An aromatic ring marks one edge of this binding site: a phenylalanine on a helix of the target, acyl carrier protein from Helicobacter. The binder is a nanobody, and both chains are numbered sequentially. Every structure and effect on binding below is a computed estimate, presumably reasonable but never measured.

Target sequence: MEIVEKLFQEIGREDVTRDMEDLLEDGIIDSVDVIAFLSAAEKYYNKPISADFIEFDSFSNFANIRAMLDRALQGQ

Starting nanobody: EVKLVESGGGLVQPGGSLRLSCAASGSVSSLLLRGWYRQTPGKQRDLVADILNFGLAKYGDSVKGRFTISRDNTKNTVYLQMNSLKPEDTAVYYCYGVGSFGVEYWGQGTQVTVSS

This is the structural model for those sequences.
């Protein structure tokens, strides 16, 4: 199971799937979902995620979310 | 640590406008979300507006179309422009932030009073 999919399931958003696009743009997820997702990711990796690595398109789809996580966590 | 300091509250007539400011200092790169809550005596704090660090904003139903949240990244400051103010907007307004691991930060509050 891909980590992005697992993290959405952890926050109760198993309805958000890998084939979806424009997650923020189309309102599929909102600010509550973003904060919950990032908190779940931080707990999973046991590392803080800096807001400096996060942009609007970071949450457009699973590939972009994964790329954002990779950037935010590599320097740690 | 993050410190949040509000300013801009005061007394205003119905239909008037105010602009609240919330300056953040300290570990500001850890802030993922900032916003405003308000509280009247004897009630819980209610969401007024929040904004993610990359600009997506959300508003409480009672303020949509009248209030606008915005941010100035160069000053680490979030603003709340309040237009068409009503007596029911009278409350203490708190700046609020969420950082890494979901840690919450709160300002001291600023009074907004809308009265004839």

That phenylalanine is the target's F56, and the nanobody's CDR2 lies against it. CDR1 covers the target's I35, L38 and A51, while CDR3 reaches E42 and P48. All substitutions are in the binder, and each mutant is built on, and compared with, the best design so far.

## Mutant 1

Following L32→I + N53→L, the complex is predicted to be much less stable. In CDR1, L32 rests on the target's I35, L38 and A51; in CDR2, N53 hydrogen-bonds to the target's A51 backbone. The mutant cannot be placed reliably. Isoleucine branches closer to the backbone and leucine lacks an amide, so either could be responsible.

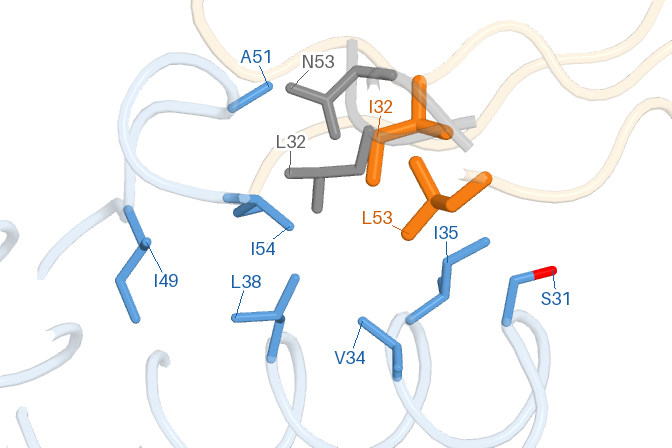
L32→I + N53→L near target I35, L38 and A51, with old side chains gray, new ones orange and target residues blue. Only one of the repeated predictions is pictured each time, with dashes for its possible hydrogen bonds; the text follows the consensus of the predictions, so the two can differ.

## Mutant 2

The computed outcome of S29→K + F101→N is a large destabilization. S29 in CDR1 makes a backbone hydrogen bond with target A51. F101 in CDR3 lies across target E42, K43, K47 and P48, its backbone bonding to E42. No clear binding mode remains, perhaps because a small amide cannot cover those side chains as a ring does.

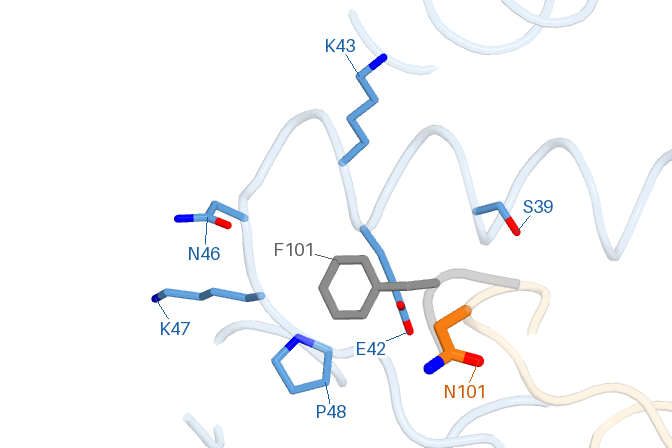
F101→N beside target E42, K43, K47 and P48.

## Mutant 3

Once L52→D + F101→L is introduced, the predicted interaction weakens sharply. L52 in CDR2 touches the target's S31, V34 and I35, a largely nonpolar patch where a carboxylate would probably be costly to bury. Leucine also offers less surface than F101. The new contacts are uncertain.

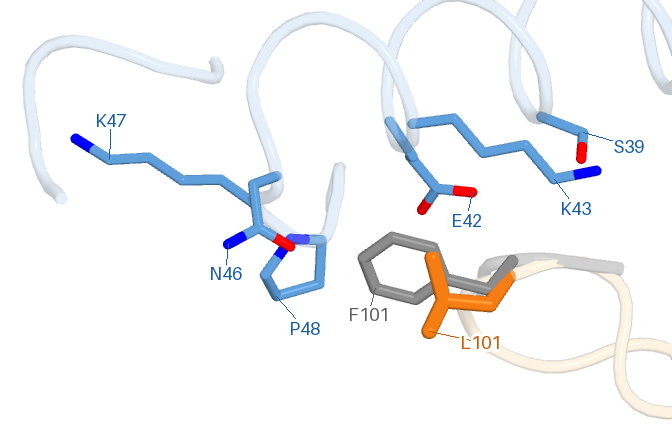
F101→L, laid onto the earlier pose, near target E42, K43 and P48.

## Mutant 4

L33→W + D50→N is likely a setback. Tryptophan in CDR1 keeps leucine's contact with target I35, and asparagine in CDR2 keeps aspartate's hydrogen bond to target S31. The binder's L56 even gains contact with that serine. These contacts do not explain the loss.

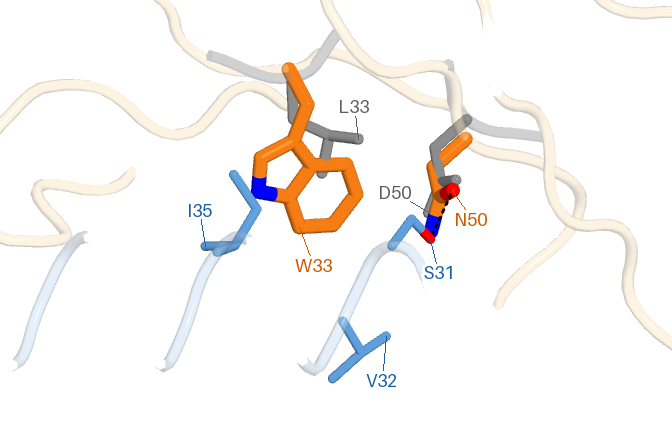
L33→W + D50→N with target S31, V32 and I35.

## Mutant 5

Following S29→T + L31→R, the modelled complex is far less stable. Both CDR1 residues start at target A51, S29 bonding through its backbone and L31 only grazing it. Branching or added charge might disturb the loop, but no dependable arrangement emerges to show how.

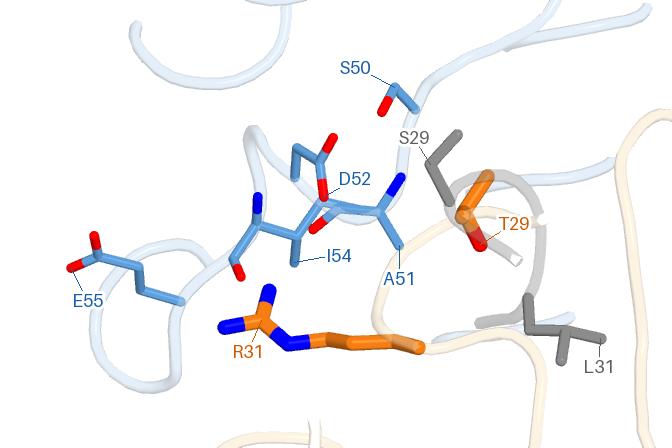
S29→T + L31→R, laid onto the earlier pose, near target S50, A51 and D52.

## Mutant 6

L33→F + S100→R is predicted to destabilize the complex greatly. L33 contacts target I35, and S100 in CDR3 sits against target P48. Both replacements are bulkier and may crowd the interface, though the mutant's position is too uncertain to tell.

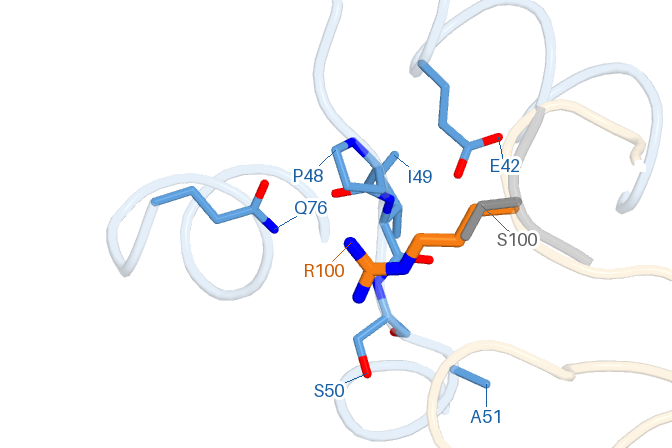
S100→R, laid onto the earlier pose, near target E42, P48 and I49.

## Mutant 7

With K58→P + S100→E introduced, the interaction is expected to weaken greatly. K58 in CDR2 only brushes target S31 and V32, but proline could distort its backbone. Glutamate at the P48 contact may be repelled by the target's nearby E42. The binder finds no convincing placement.

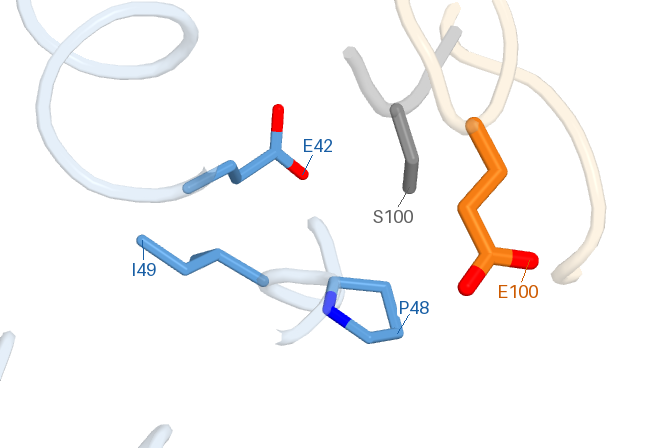
S100→E, laid onto the earlier pose, near target E42, P48 and I49.

## Mutant 8

S29→I + F54→P is likely a major setback. The binder's F54, in CDR2, nestles among target L24, I54, E55 and F56. Proline removes that aromatic surface and constrains the loop, while isoleucine adds branching at the A51 contact. Either may explain why the docking becomes unclear.

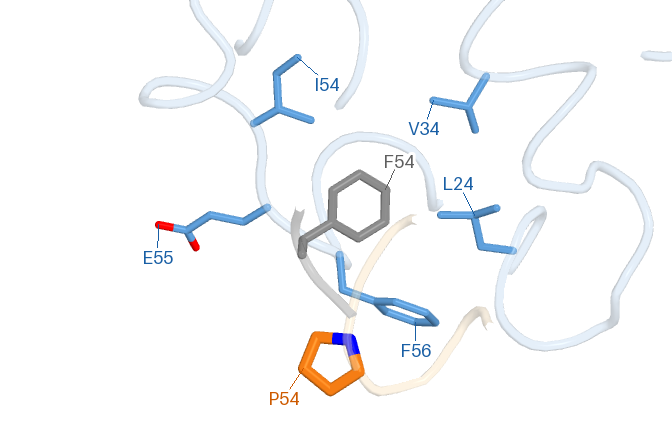
F54→P, laid onto the earlier pose, near target L24, I54, E55 and F56.

## Mutant 9

Following S29→R + F101→I, the complex is predicted to be less stable. Neither the backbone bond to target A51 nor the CDR3 contacts from E42 to P48 can be confirmed. Isoleucine is hydrophobic but may be the wrong shape to replace a flat ring; arginine's share is unknown.

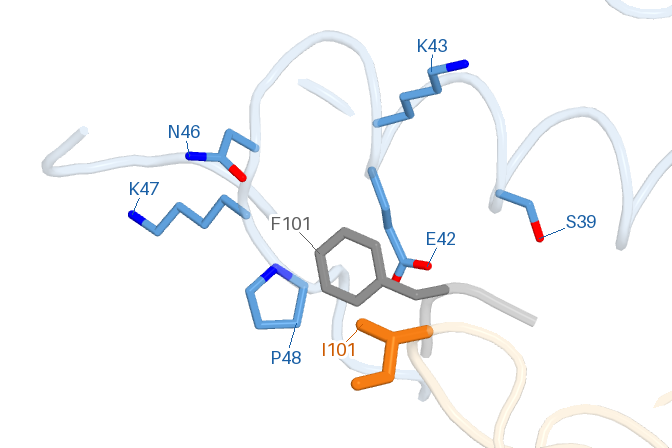
F101→I beside target E42, K43, K47 and P48.

## Mutant 10

The computed outcome of S29→F + G102→A is a more stable complex. Position 29 trades its backbone bond with target A51 for contact with target S50, and the binder's S30 gains a hydrogen bond to target D52. In CDR3, A102 lightly touches target I35 as well as the S39 and E42 that glycine grazed. The binder's D50 loses its bond to target S31, and L52 loses target I35.

The ring may seat CDR1 better, and alanine may stiffen CDR3, but their effects cannot be separated. Both carry forward in the best design so far.

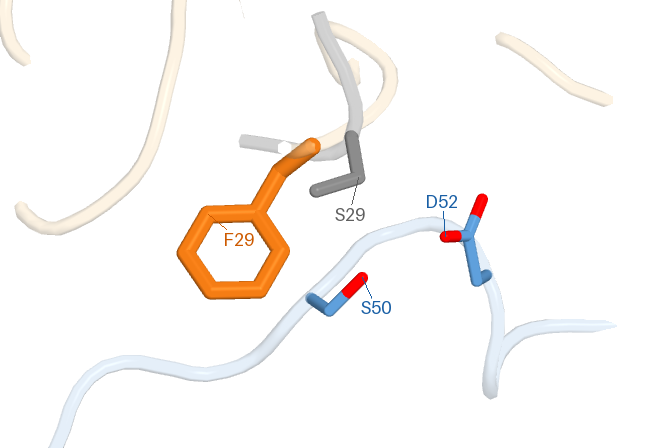
S29→F beside target S50 and D52.

## Mutant 11

Once K58→D + F101→L is introduced, the predicted interaction weakens markedly. In the best design so far, K58 hydrogen-bonds to target S31. Aspartate is shorter and oppositely charged, and leucine again removes the ring over target P48. Both plausibly contribute to an unresolved binding mode.

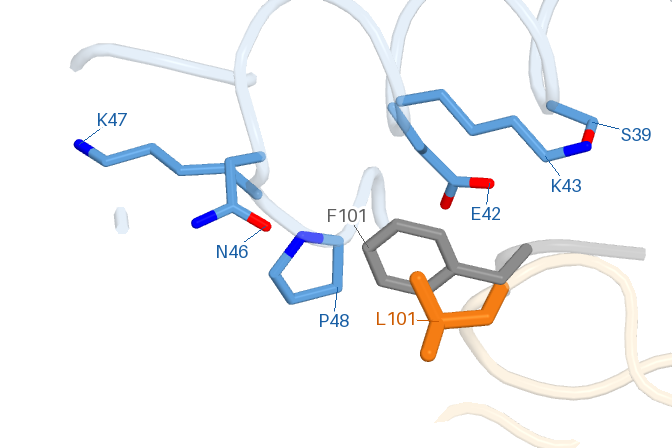
F101→L, laid onto the earlier pose, near target E42, K47 and P48.

## Mutant 12

L52→E + S100→N is likely a large step backward. L52 now rests on target S31, while S100 touches target P48 and bonds to the I49 backbone. The mutant has no trustworthy placement. As with aspartate, an acid at 52 may suit this surface poorly, and asparagine may not reproduce serine's bond.

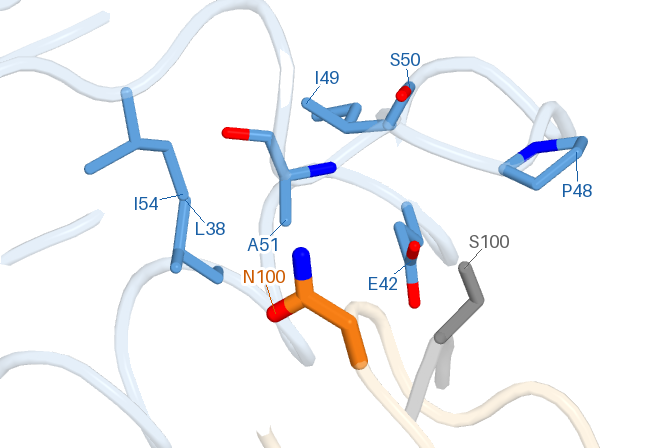
S100→N near target E42, P48 and I49.

## Mutant 13

Following V98→T + S100→H, the modelled complex is less stable. In CDR3, polar threonine loosens valine's contact with target I35. Histidine keeps target P48 but bonds to E42 instead of I49.

Elsewhere, the binder's R34 and L52 gain target I35, and D50 regains target S31. However, F29, S30 and L32 lose target S50, D52 and L38, respectively, suggesting a shift at CDR1's expense.

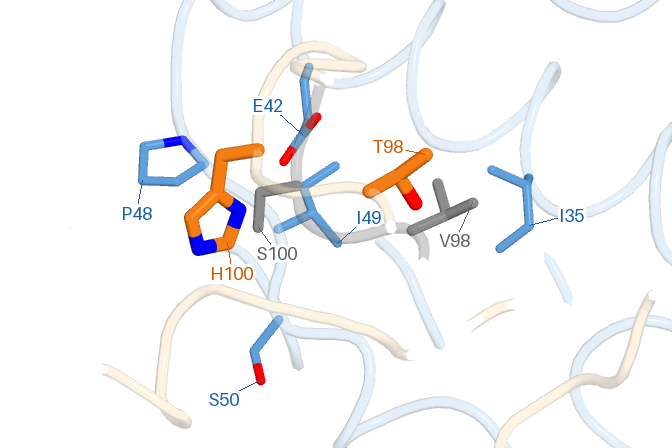
V98→T + S100→H with target I35, E42, P48 and I49.

## Mutant 14

N53→I + S100→L is computed to destabilize the complex severely. The original polar side chains bond to the target backbone at A51 and I49. Hydrocarbon side chains cannot do that, which may be why the binder no longer settles in a definite position.

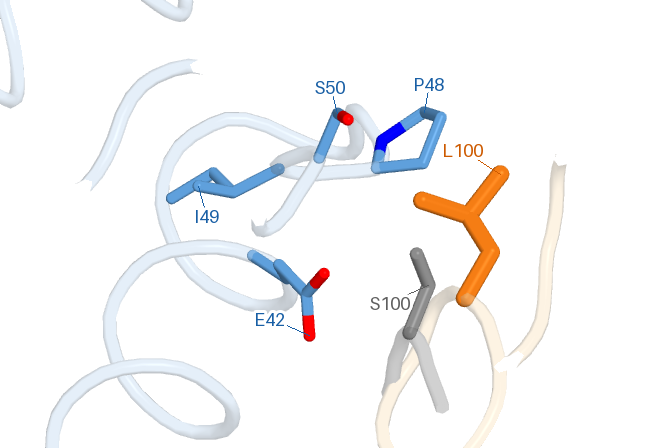
S100→L, laid onto the earlier pose, near target E42, P48 and I49.

## Mutant 15

With F54→L + F101→L introduced, the predicted interaction becomes much weaker. The binder gives up both the ring against target F56 and the ring against target P48, and its placement becomes doubtful. Hydrophobicity alone seems insufficient for at least one of these positions.

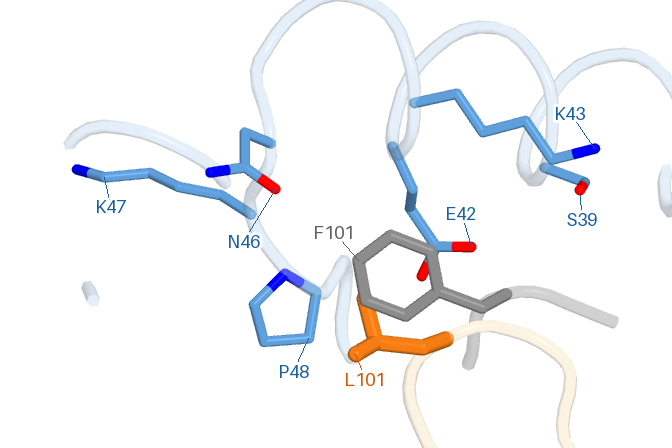
F101→L, laid onto the earlier pose, near target K43, K47 and P48.

## Mutant 16

S30→G + L32→I is likely a serious setback. Glycine removes the hydroxyl available to target D52, and isoleucine reshapes the contact with target I35, L38 and A51. No reliable complex results. A second loss involving I32 hints that leucine's shape matters, without proving it.

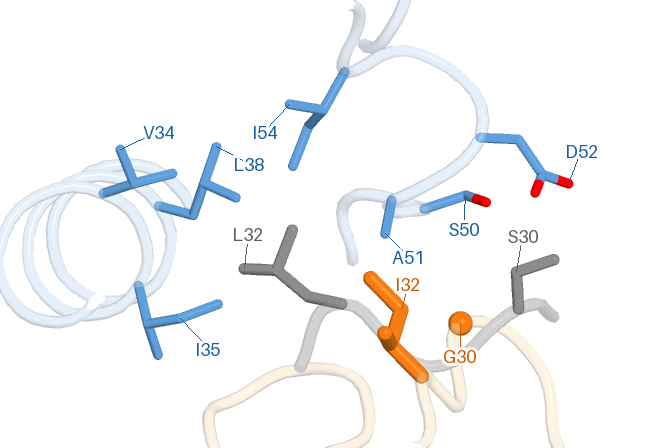
S30→G + L32→I near target I35, L38, A51 and D52.

## Mutant 17

Following S30→N + R34→M, the complex is predicted to be much more stable. Asparagine keeps serine's hydrogen bond to target D52, and neither arginine nor methionine at CDR1 position 34 touches the target consistently. The contacts therefore leave the gain unexplained, although better bond geometry or internal packing is conceivable. Both substitutions join the best design so far.

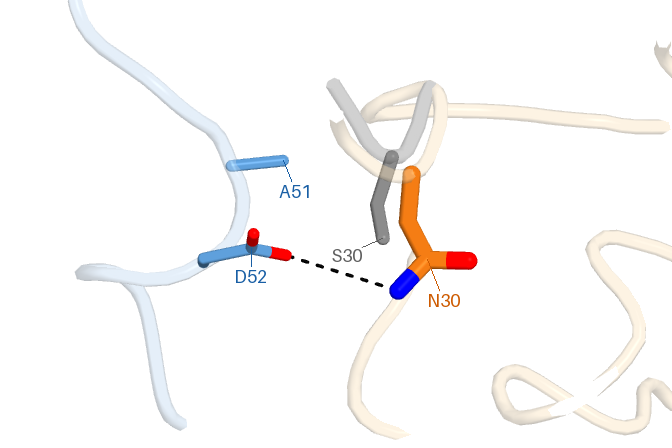
S30→N beside target A51 and D52.

## Mutant 18

The predicted outcome of N30→R + F54→S is destabilization. Arginine forms a salt bridge and a backbone hydrogen bond with target D52, but serine retains only target F56, losing L24, I54 and E55. The binder's L32 trades target A51 for V34, L56 gains target L24, and F101 loses target K43. The lost aromatic packing probably outweighs any benefit from the charge pair.

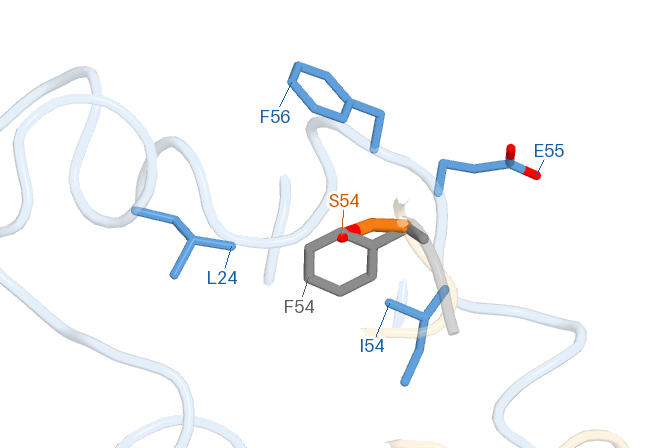
F54→S with target L24, I54, E55 and F56.

## Mutant 19

Once F54→Y + K58→I is introduced, the modelled interaction weakens greatly. Tyrosine keeps target I54, E55 and F56 but loses L24, perhaps because its hydroxyl fits poorly there. Isoleucine only skims target S31, without lysine's hydrogen bond. Either loss could matter.

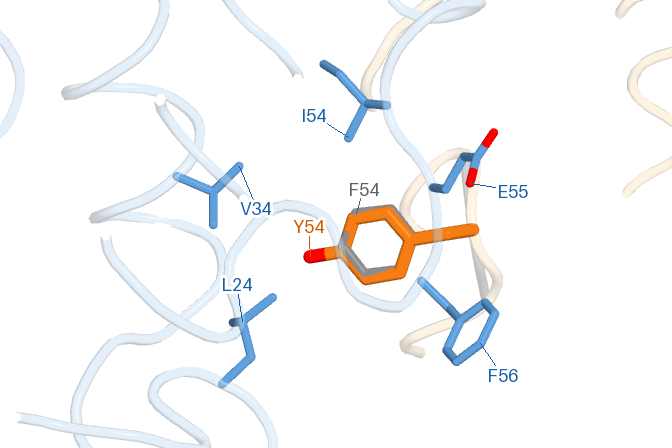
F54→Y with target L24, I54, E55 and F56.

## What this target wants

The best design overall is mutant 17, carrying S29→F + S30→N + R34→M + G102→A. Its interface is modelled with confidence, and it is predicted to bind much better than the starting nanobody.

Final sequence: EVKLVESGGGLVQPGGSLRLSCAASGSVFNLLLMGWYRQTPGKQRDLVADILNFGLAKYGDSVKGRFTISRDNTKNTVYLQMNSLKPEDTAVYYCYGVGSFAVEYWGQGTQVTVSS

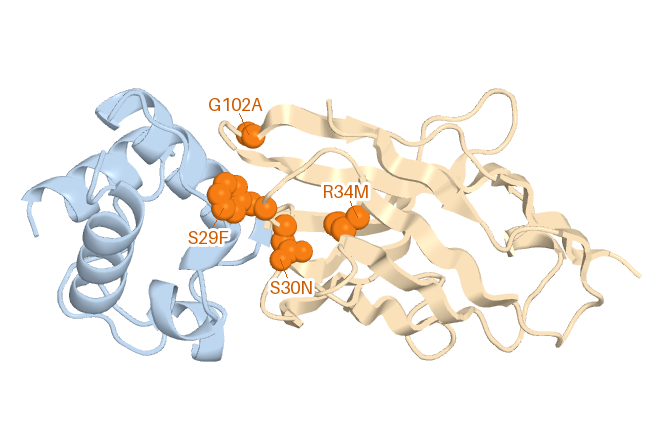
The final complex, with the target pale blue, the binder pale orange and side chains that differ from the start as orange spheres.

Because substitutions come in pairs, preferences at single positions remain inferences. The predictions favor phenylalanine at binder position 54, against target L24, I54, E55 and F56, and at 101, across target E42, K43, K47 and P48. Between them, nonpolar L32, L33 and V98 cover target I35, while L52 rests on target S31.

They also favor well-placed hydrogen bonds: binder N30 to target D52, N53 to the target backbone at A51 and I54, K58 to target S31, and a small S100, whose partner in the final model is target E42. F29 is favored together with A102, and N30 together with M34.

The predictions argue against replacing F54 or F101, even conservatively, and against isoleucine at 32, aromatics at 33, acids at 52, hydrocarbon side chains at 53, losing the lysine at 58, or anything larger than serine at 100.